# Changing a minibinder against an Apea-like HEPN domain

The target was an Apea-like HEPN domain-containing protein from Vibrionaceae.

Target sequence: MPELKPLDGISSKSNLIYWGRVLSNIENEIETSKEYEMNLDEALCYPLWLLAASEYVFSLIRRKIGIIFDKGQSLDYPYGKLVKESQCLLSTVAHEYVKEFEIIRNTIIHKGFPNAFSTTMKKIKDNEEESYEEIQHSMKTPSFYLRARKMIEAIKYEIG

Starting minibinder: MTAEEFFDAAFDIVESFFLKVLEETEETGDDELLREGIREVIRLARRLGREARRRLREERRRRR

Predicted starting complex, target first:
Amino acid sequence: MPELKPLDGISSKSNLIYWGRVLSNIENEIETSKEYEMNLDEALCYPLWLLAASEYVFSLIRRKIGIIFDKGQSLDYPYGKLVKESQCLLSTVAHEYVKEFEIIRNTIIHKGFPNAFSTTMKKIKDNEEESYEEIQHSMKTPSFYLRARKMIEAIKYEIG
Amino acid sequence: MTAEEFFDAAFDIVESFFLKVLEETEETGDDELLREGIREVIRLARRLGREARRRLREERRRRR
Repeated sequence: MPELKPLDGISSKSNLIYWGRVLSNIENEIETSKEYEMNLDEALCYPLWLLAASEYVFSLIRRKIGIIFDKGQSLDYPYGKLVKESQCLLSTVAHEYVKEFEIIRNTIIHKGFPNAFSTTMKKIKDNEEESYEEIQHSMKTPSFYLRARKMIEAIKYEIG
Repeated sequence: MTAEEFFDAAFDIVESFFLKVLEETEETGDDELLREGIREVIRLARRLGREARRRLREERRRRR
């Protein structure tokens, strides 16, 4: 199975800058709305933000790990390894946030934007299926968006 | 088509456009193209969301 890599042609610093700009531009367009209330007019916008937020978080982690391990010019770790290596850099709470962003990103990437908003997921058995459905459902809400913004700030504060 | 089917198709459209903006701006580093592209993606997303809402309301009216 091929590993996902950082964007080629953009240095580890440029990846962070780029994703920061993507995230900022999406936020600027969404933030003109009052009180982050979810409705159908806004429902197509939040997956864009969540994907950008996840990539931004992992760009922060790549930069920090690259500096610490003297690999800052090119760090080619898969996302799972970034999660594992970030554990020693973060409080338990912030590290759980990083794990959540990996799940969010994987949900969007593997299920696609349409599936992220499907109401169809079965809720019958297997705790893993219920947990997966909970994540997809919560991504449709303004409270999840607001929570995710706080998660990013906590990670940023701790990583520096 | 149902409102749900329309909404799913709308996500595909928004995703495709977003990924094209990313692909083009990652290679060039063109900040203005990125800003304009994201603005247009969000405008499209909102327009399609409004249409989905109209279709959902019409489905509810037909059931009454």

All structures and effects described here came from a prediction model, not from measurement, and real binding may differ.

Round 1. F11M replaced Phe11, which lay in the binder's first helix against the target's Leu44, Pro47, Phe113 and Pro114. The predicted effect was positive, and this design became the parent, the best so far and the basis for further changes. Methionine kept the same partners, and its flexible chain may have settled more easily into this hydrophobic patch.

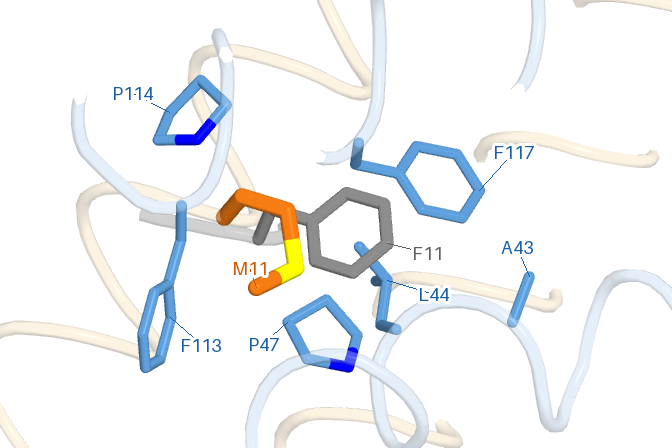
F11M beside target Leu44, Pro47, Phe113 and Pro114, with the old side chain gray, the new one orange and the target's residues blue. The close-ups each come from a single predicted structure, whose polar contacts are dashed; some don't hold up in repeat predictions, and the text doesn't count them.

Round 2. A52I and L56E altered the second helix, where Ala52 grazed target Leu40 and Leu56 rested on target Tyr132. By the model, this variant was less likely to bind, and the parent stayed. Ile52 reached target Leu44, but Glu56 found no stable partner, and binder Phe7 lost target Leu40 and Ala43. Either crowding from isoleucine or the loss of leucine's nonpolar contact could have been responsible.

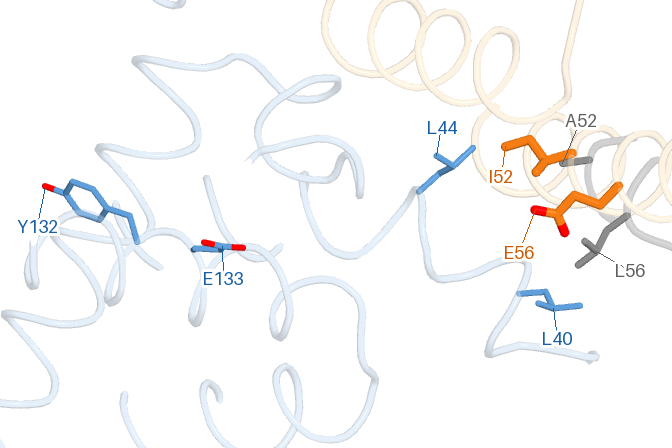
A52I and L56E with target Leu40, Leu44, Tyr132 and Glu133.

Round 3. L34Q and A45V also fell in the second helix, where Leu34 touched target Arg21 and Val22, and Ala45 touched target Leu44. The predicted effect was strongly negative, and both were dropped. The model could no longer place the binder reliably. A polar amide may have suited the Val22 surface poorly, or valine may have been too bulky.

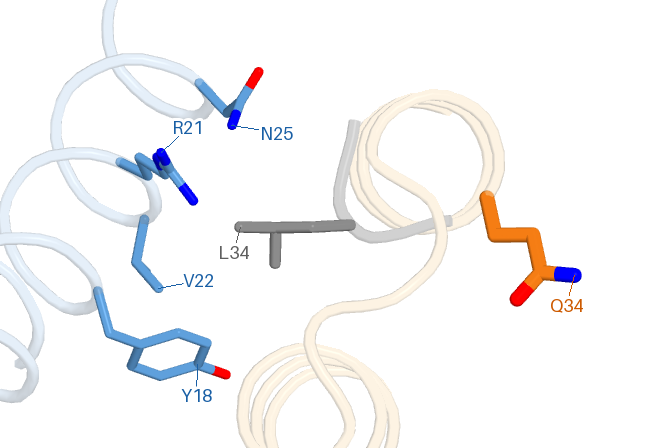
L34Q, overlaid on the parent's pose, near target Tyr18, Arg21, Val22 and Asn25.

Round 4. R57D reversed the charge of Arg57, a second-helix residue with no lasting target contact. The predicted effect was about neutral, so the parent was retained. Aspartate found no partner either, which probably explained why the charge mattered little.

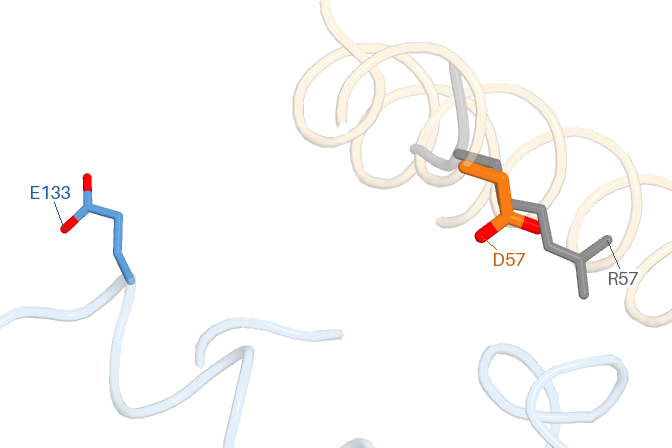
R57D near target Glu133.

Round 5. E26M and D31P were made together. Glu26, late in the first helix, touched target Leu7 and Tyr18, while Asp31, early in the second, formed a salt bridge with target Arg21. The model rated binding about as likely as before, and neither change was kept. Met26 added target Pro6, whereas Pro31 only brushed Arg21. The extra packing may have offset the lost bridge, or neither mattered much.

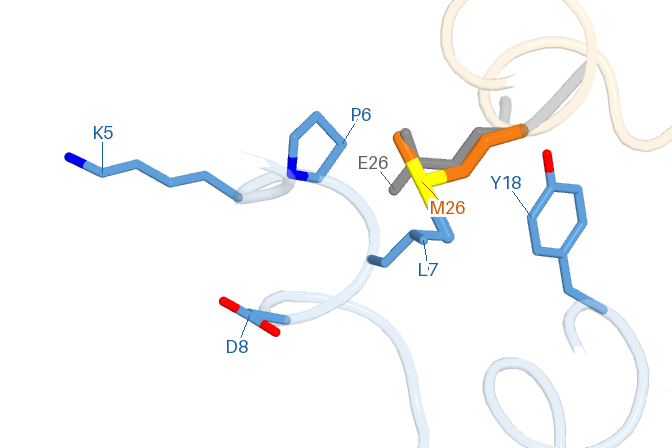
E26M with target Pro6, Leu7 and Tyr18.

Round 6. F18L and R50A shortened two side chains. Phe18, in the first helix, nestled among target Val22, Ile26, Leu48 and Phe113, and Arg50, in the second, lay against target Asp41. Binding became far less likely, by the model, and the pair was discarded. No dependable pose emerged. Leucine may have underfilled the hydrophobic site, though losing arginine beside an acidic residue could also have hurt.

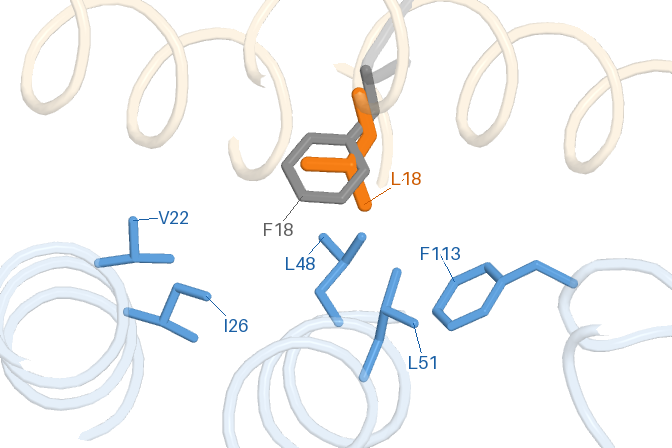
F18L among target Val22, Ile26, Leu48, Leu51 and Phe113.

Round 7. R60V replaced Arg60, near the binder's C-terminus and without a regular target partner. The parent stood, as the predicted effect was strongly negative. Valine made no stable contact either, yet the binder shifted, and its Glu26 left target Leu7. The contacts at position 60 did not explain this.

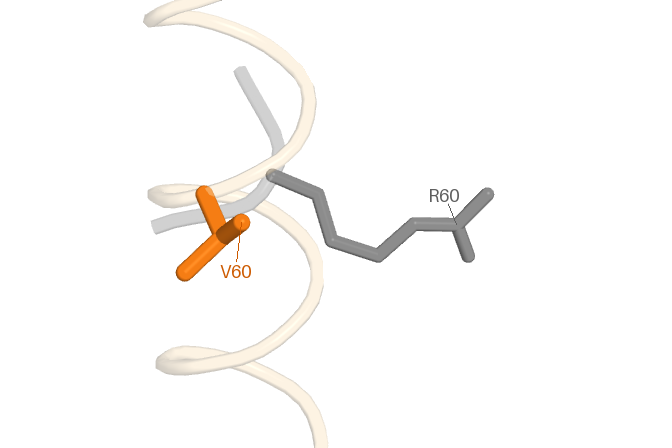
R60V with the old binder overlaid on the new pose and no target residue near enough to draw.

Round 8. E4L put leucine near the binder's N-terminus, where Glu4 only skimmed target Ser118. This design was much less likely to bind, by the model, and was set aside. Its placement on the target became uncertain, a loss that so faint a contact could not account for.

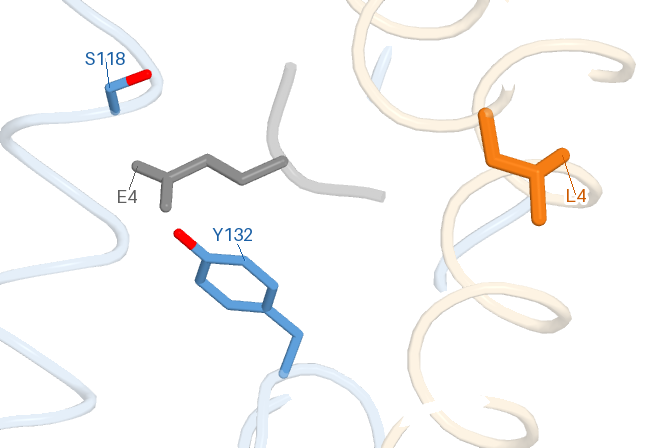
E4L, overlaid on the parent's pose, near target Ser118 and Tyr132.

Round 9. F7E was paired with E26M in the first helix. Phe7 lay against target Leu40, Ala43, Leu44 and Phe117, and Glu26 against target Leu7 and Tyr18. Together they had a positive predicted effect and made the new parent. Glu7 traded the hydrophobic contacts for a salt bridge with target Lys140, while Met26 stayed on Tyr18. Charge pairing and a less polar neighbor for the tyrosine were both plausible benefits, but neither change was tested alone.

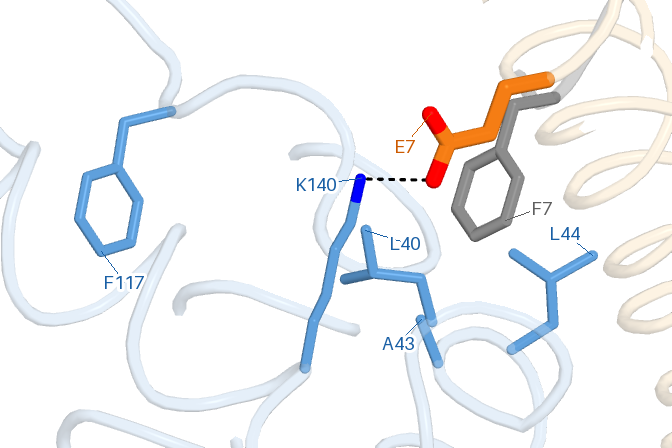
F7E with target Leu40, Ala43, Leu44, Phe117 and Lys140.

Round 10. M11F restored phenylalanine, and E15K reversed a charge one helical turn away. Met11 touched target Leu44 and Phe113, while Glu15 touched target Met1 and Phe113 and hydrogen-bonded to the latter's backbone. The result was more likely to bind, by the model, and became the parent. Phe11 kept methionine's partners and added target Pro47, Leu48 and Ile108. Lys15 leaned on Ile108 and hydrogen-bonded to the backbone of target Ile108 and Ile109, where carbonyl oxygens would suit its amine. Since methionine had been preferred in round 1, the best residue at position 11 may have depended on its neighbors, or lysine may have supplied the gain.

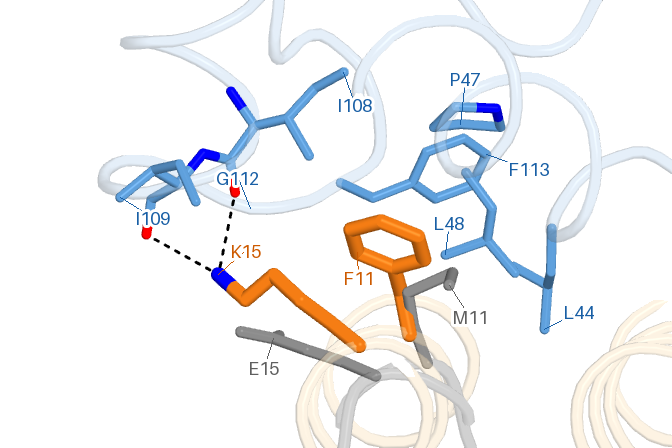
M11F and E15K with target Leu44, Pro47, Leu48, Ile108, Ile109 and Phe113.

Round 11. E7A and I42Q affected both helices. Glu7 touched target Phe113 and paired with Lys140, and Ile42 sat against target Glu29 and Cys45. A strongly negative predicted effect left the parent in place. Ala7 had no lasting contact, while Gln42 kept isoleucine's partners and hydrogen-bonded to target Ser33 and the Glu29 backbone. Elsewhere, binder Val14 lost target Leu48, and binder Arg46 lost its salt bridge to target Glu42. The new hydrogen bonds apparently did not make up for such losses.

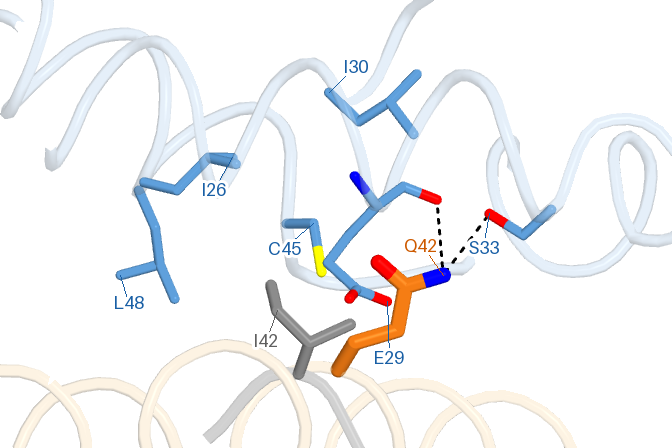
I42Q with target Ile26, Glu29, Ser33 and Cys45.

Round 12. A45V was tried alone, enlarging the alanine that faced target Leu44. The model judged the variant less likely to bind, and alanine stayed. Valine added target Cys45, but binder Leu22 lost target Leu4. A branched side chain may have fitted this close approach poorly, and valine also favors helices less than alanine does.

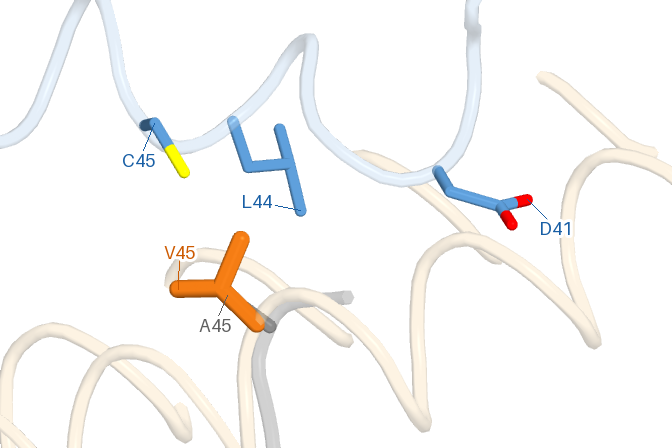
A45V beside target Asp41, Leu44 and Cys45.

Round 13. R39S removed the second-helix arginine that lay along target Glu29 and formed a salt bridge with it. There was little predicted effect, and the parent was unchanged. Serine scarcely reached Glu29, suggesting that the bridge was dispensable, as solvent-exposed ion pairs often are.

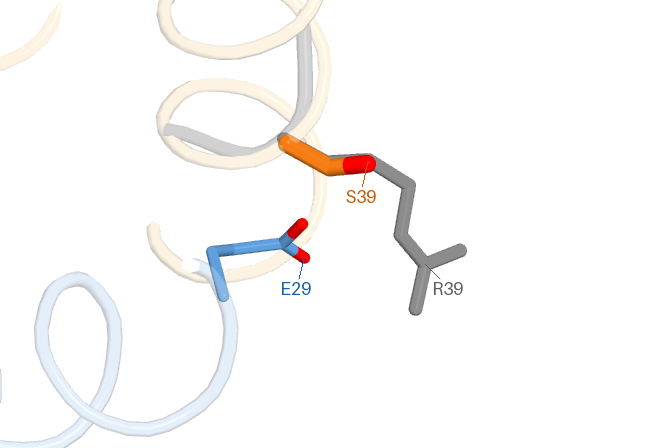
R39S near target Glu29.

Round 14. F11I came with L34Y. Phe11 sat among target Leu44, Pro47, Leu48, Ile108 and Phe113, and Leu34 against target Arg21 and Val22. By the model, the pair made binding far less likely, and it was not kept. The binder had no reliable placement. Isoleucine may have lacked the reach of phenylalanine or methionine, and tyrosine may have been too large for its site.

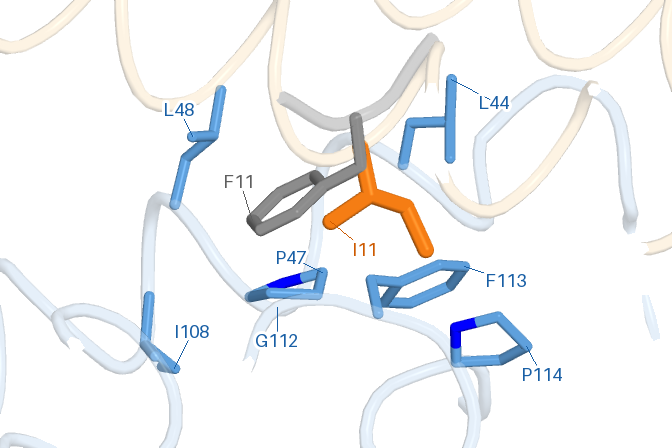
F11I, overlaid on the parent's pose, among target Leu44, Pro47, Leu48, Ile108 and Phe113.

Round 15. E7I replaced the glutamate that touched target Phe113 and bridged to Lys140. The predicted effect was roughly neutral, and glutamate remained. Isoleucine held on to Phe113 without the salt bridge. That bridge therefore seemed optional, at least with a nonpolar contact in its place, and was unlikely to explain round 11 by itself.

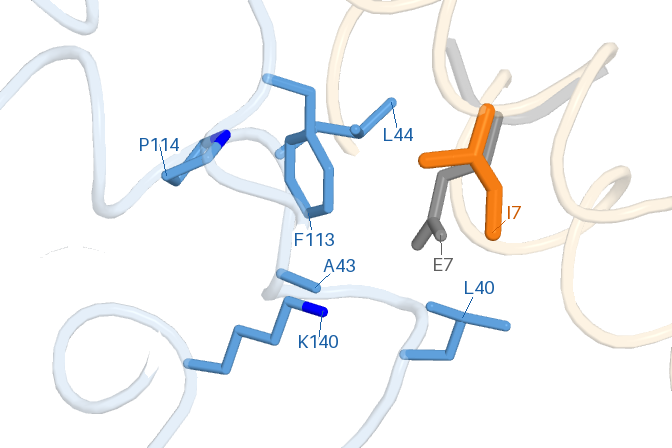
E7I with target Leu44, Phe113 and Lys140.

Round 16. L34F put an aromatic ring where Leu34 met target Arg21 and Val22. Its predicted effect was negative, so leucine was retained. Phenylalanine also reached target Asn25, but binder Leu22 and Thr25 lost their hydrogen bonds to target Tyr18. The larger ring probably disturbed the fit of the adjoining first helix.

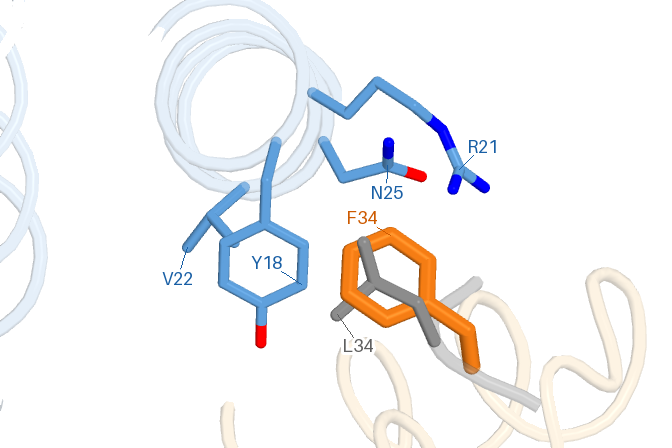
L34F with target Tyr18, Arg21, Val22 and Asn25.

Round 17. D8Q lengthened and neutralized Asp8, which rested on target Phe113 from the first helix. The variant was about as likely to bind as the parent, by the model, and was not adopted. Glutamine added a hydrogen bond to the Phe113 backbone, which may merely have replaced one to water.

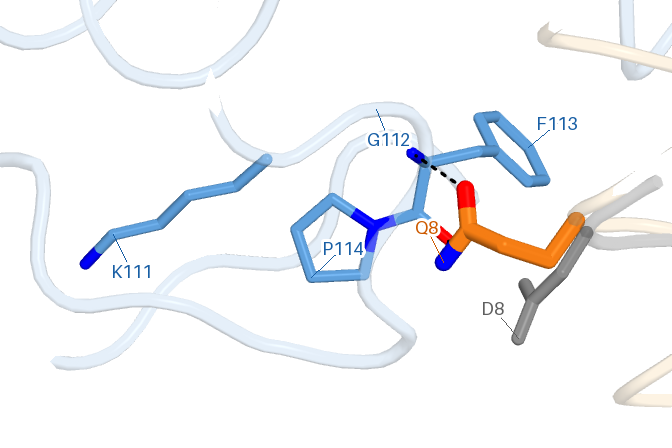
D8Q beside target Gly112, Phe113 and Pro114.

Round 18. E23W placed tryptophan in the first helix, where Glu23 only just reached target Glu3. The predicted effect was negligible, and the parent stayed. The ring lay on target Pro2, but this terminal segment was perhaps too mobile to offer much grip.

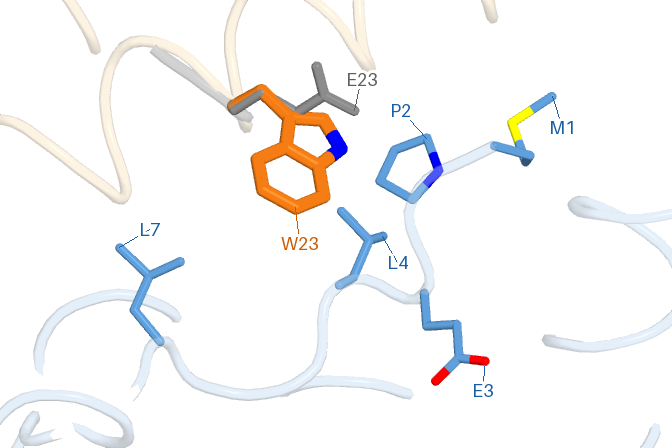
E23W near target Pro2, Glu3 and Leu4.

The best design overall came from round 10. It carried F7E, E15K and E26M, with position 11 back at phenylalanine, and by the model it was far more likely to bind than the starting design.

Final minibinder: MTAEEFEDAAFDIVKSFFLKVLEETMETGDDELLREGIREVIRLARRLGREARRRLREERRRRR

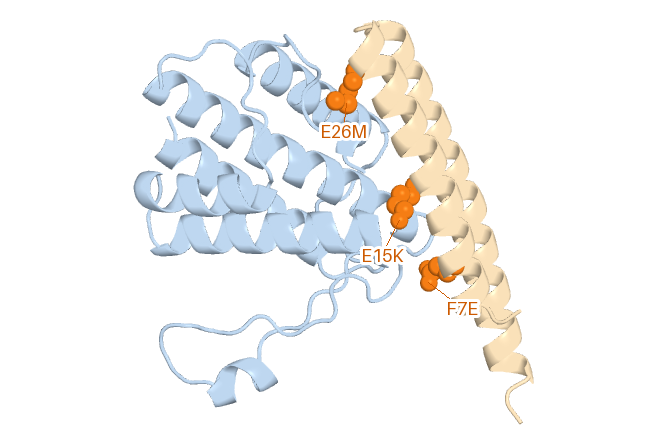
The final complex, with the target pale blue, the binder pale orange and the side chains that differ from the start as orange spheres.

For this target, the predictions favored a hydrophobic face on the binder's first helix. Phe11 and Phe18, with Val14 and Leu22, covered the surface around target Val22, Ile26, Leu44, Leu48 and Phe113. Position 11 accepted phenylalanine or methionine, while designs with isoleucine there or leucine at 18 fared badly, though each carried another change. Around this core, the best design had Lys15 hydrogen-bonding to the backbone of target Ile108 and Ile109, and Met26 against target Tyr18. Position 7 took glutamate or isoleucine about equally well.

On the second helix, the predictions favored a close fit: leucine at binder position 34, alanine at 45 and, less certainly, isoleucine at 42. They argued against extra bulk at 34 or 45, even when it added contacts, and against E4L and R60V, for reasons the contacts left unclear. Binder positions 8, 23, 39 and 57 tolerated the changes tried but offered no predicted gain.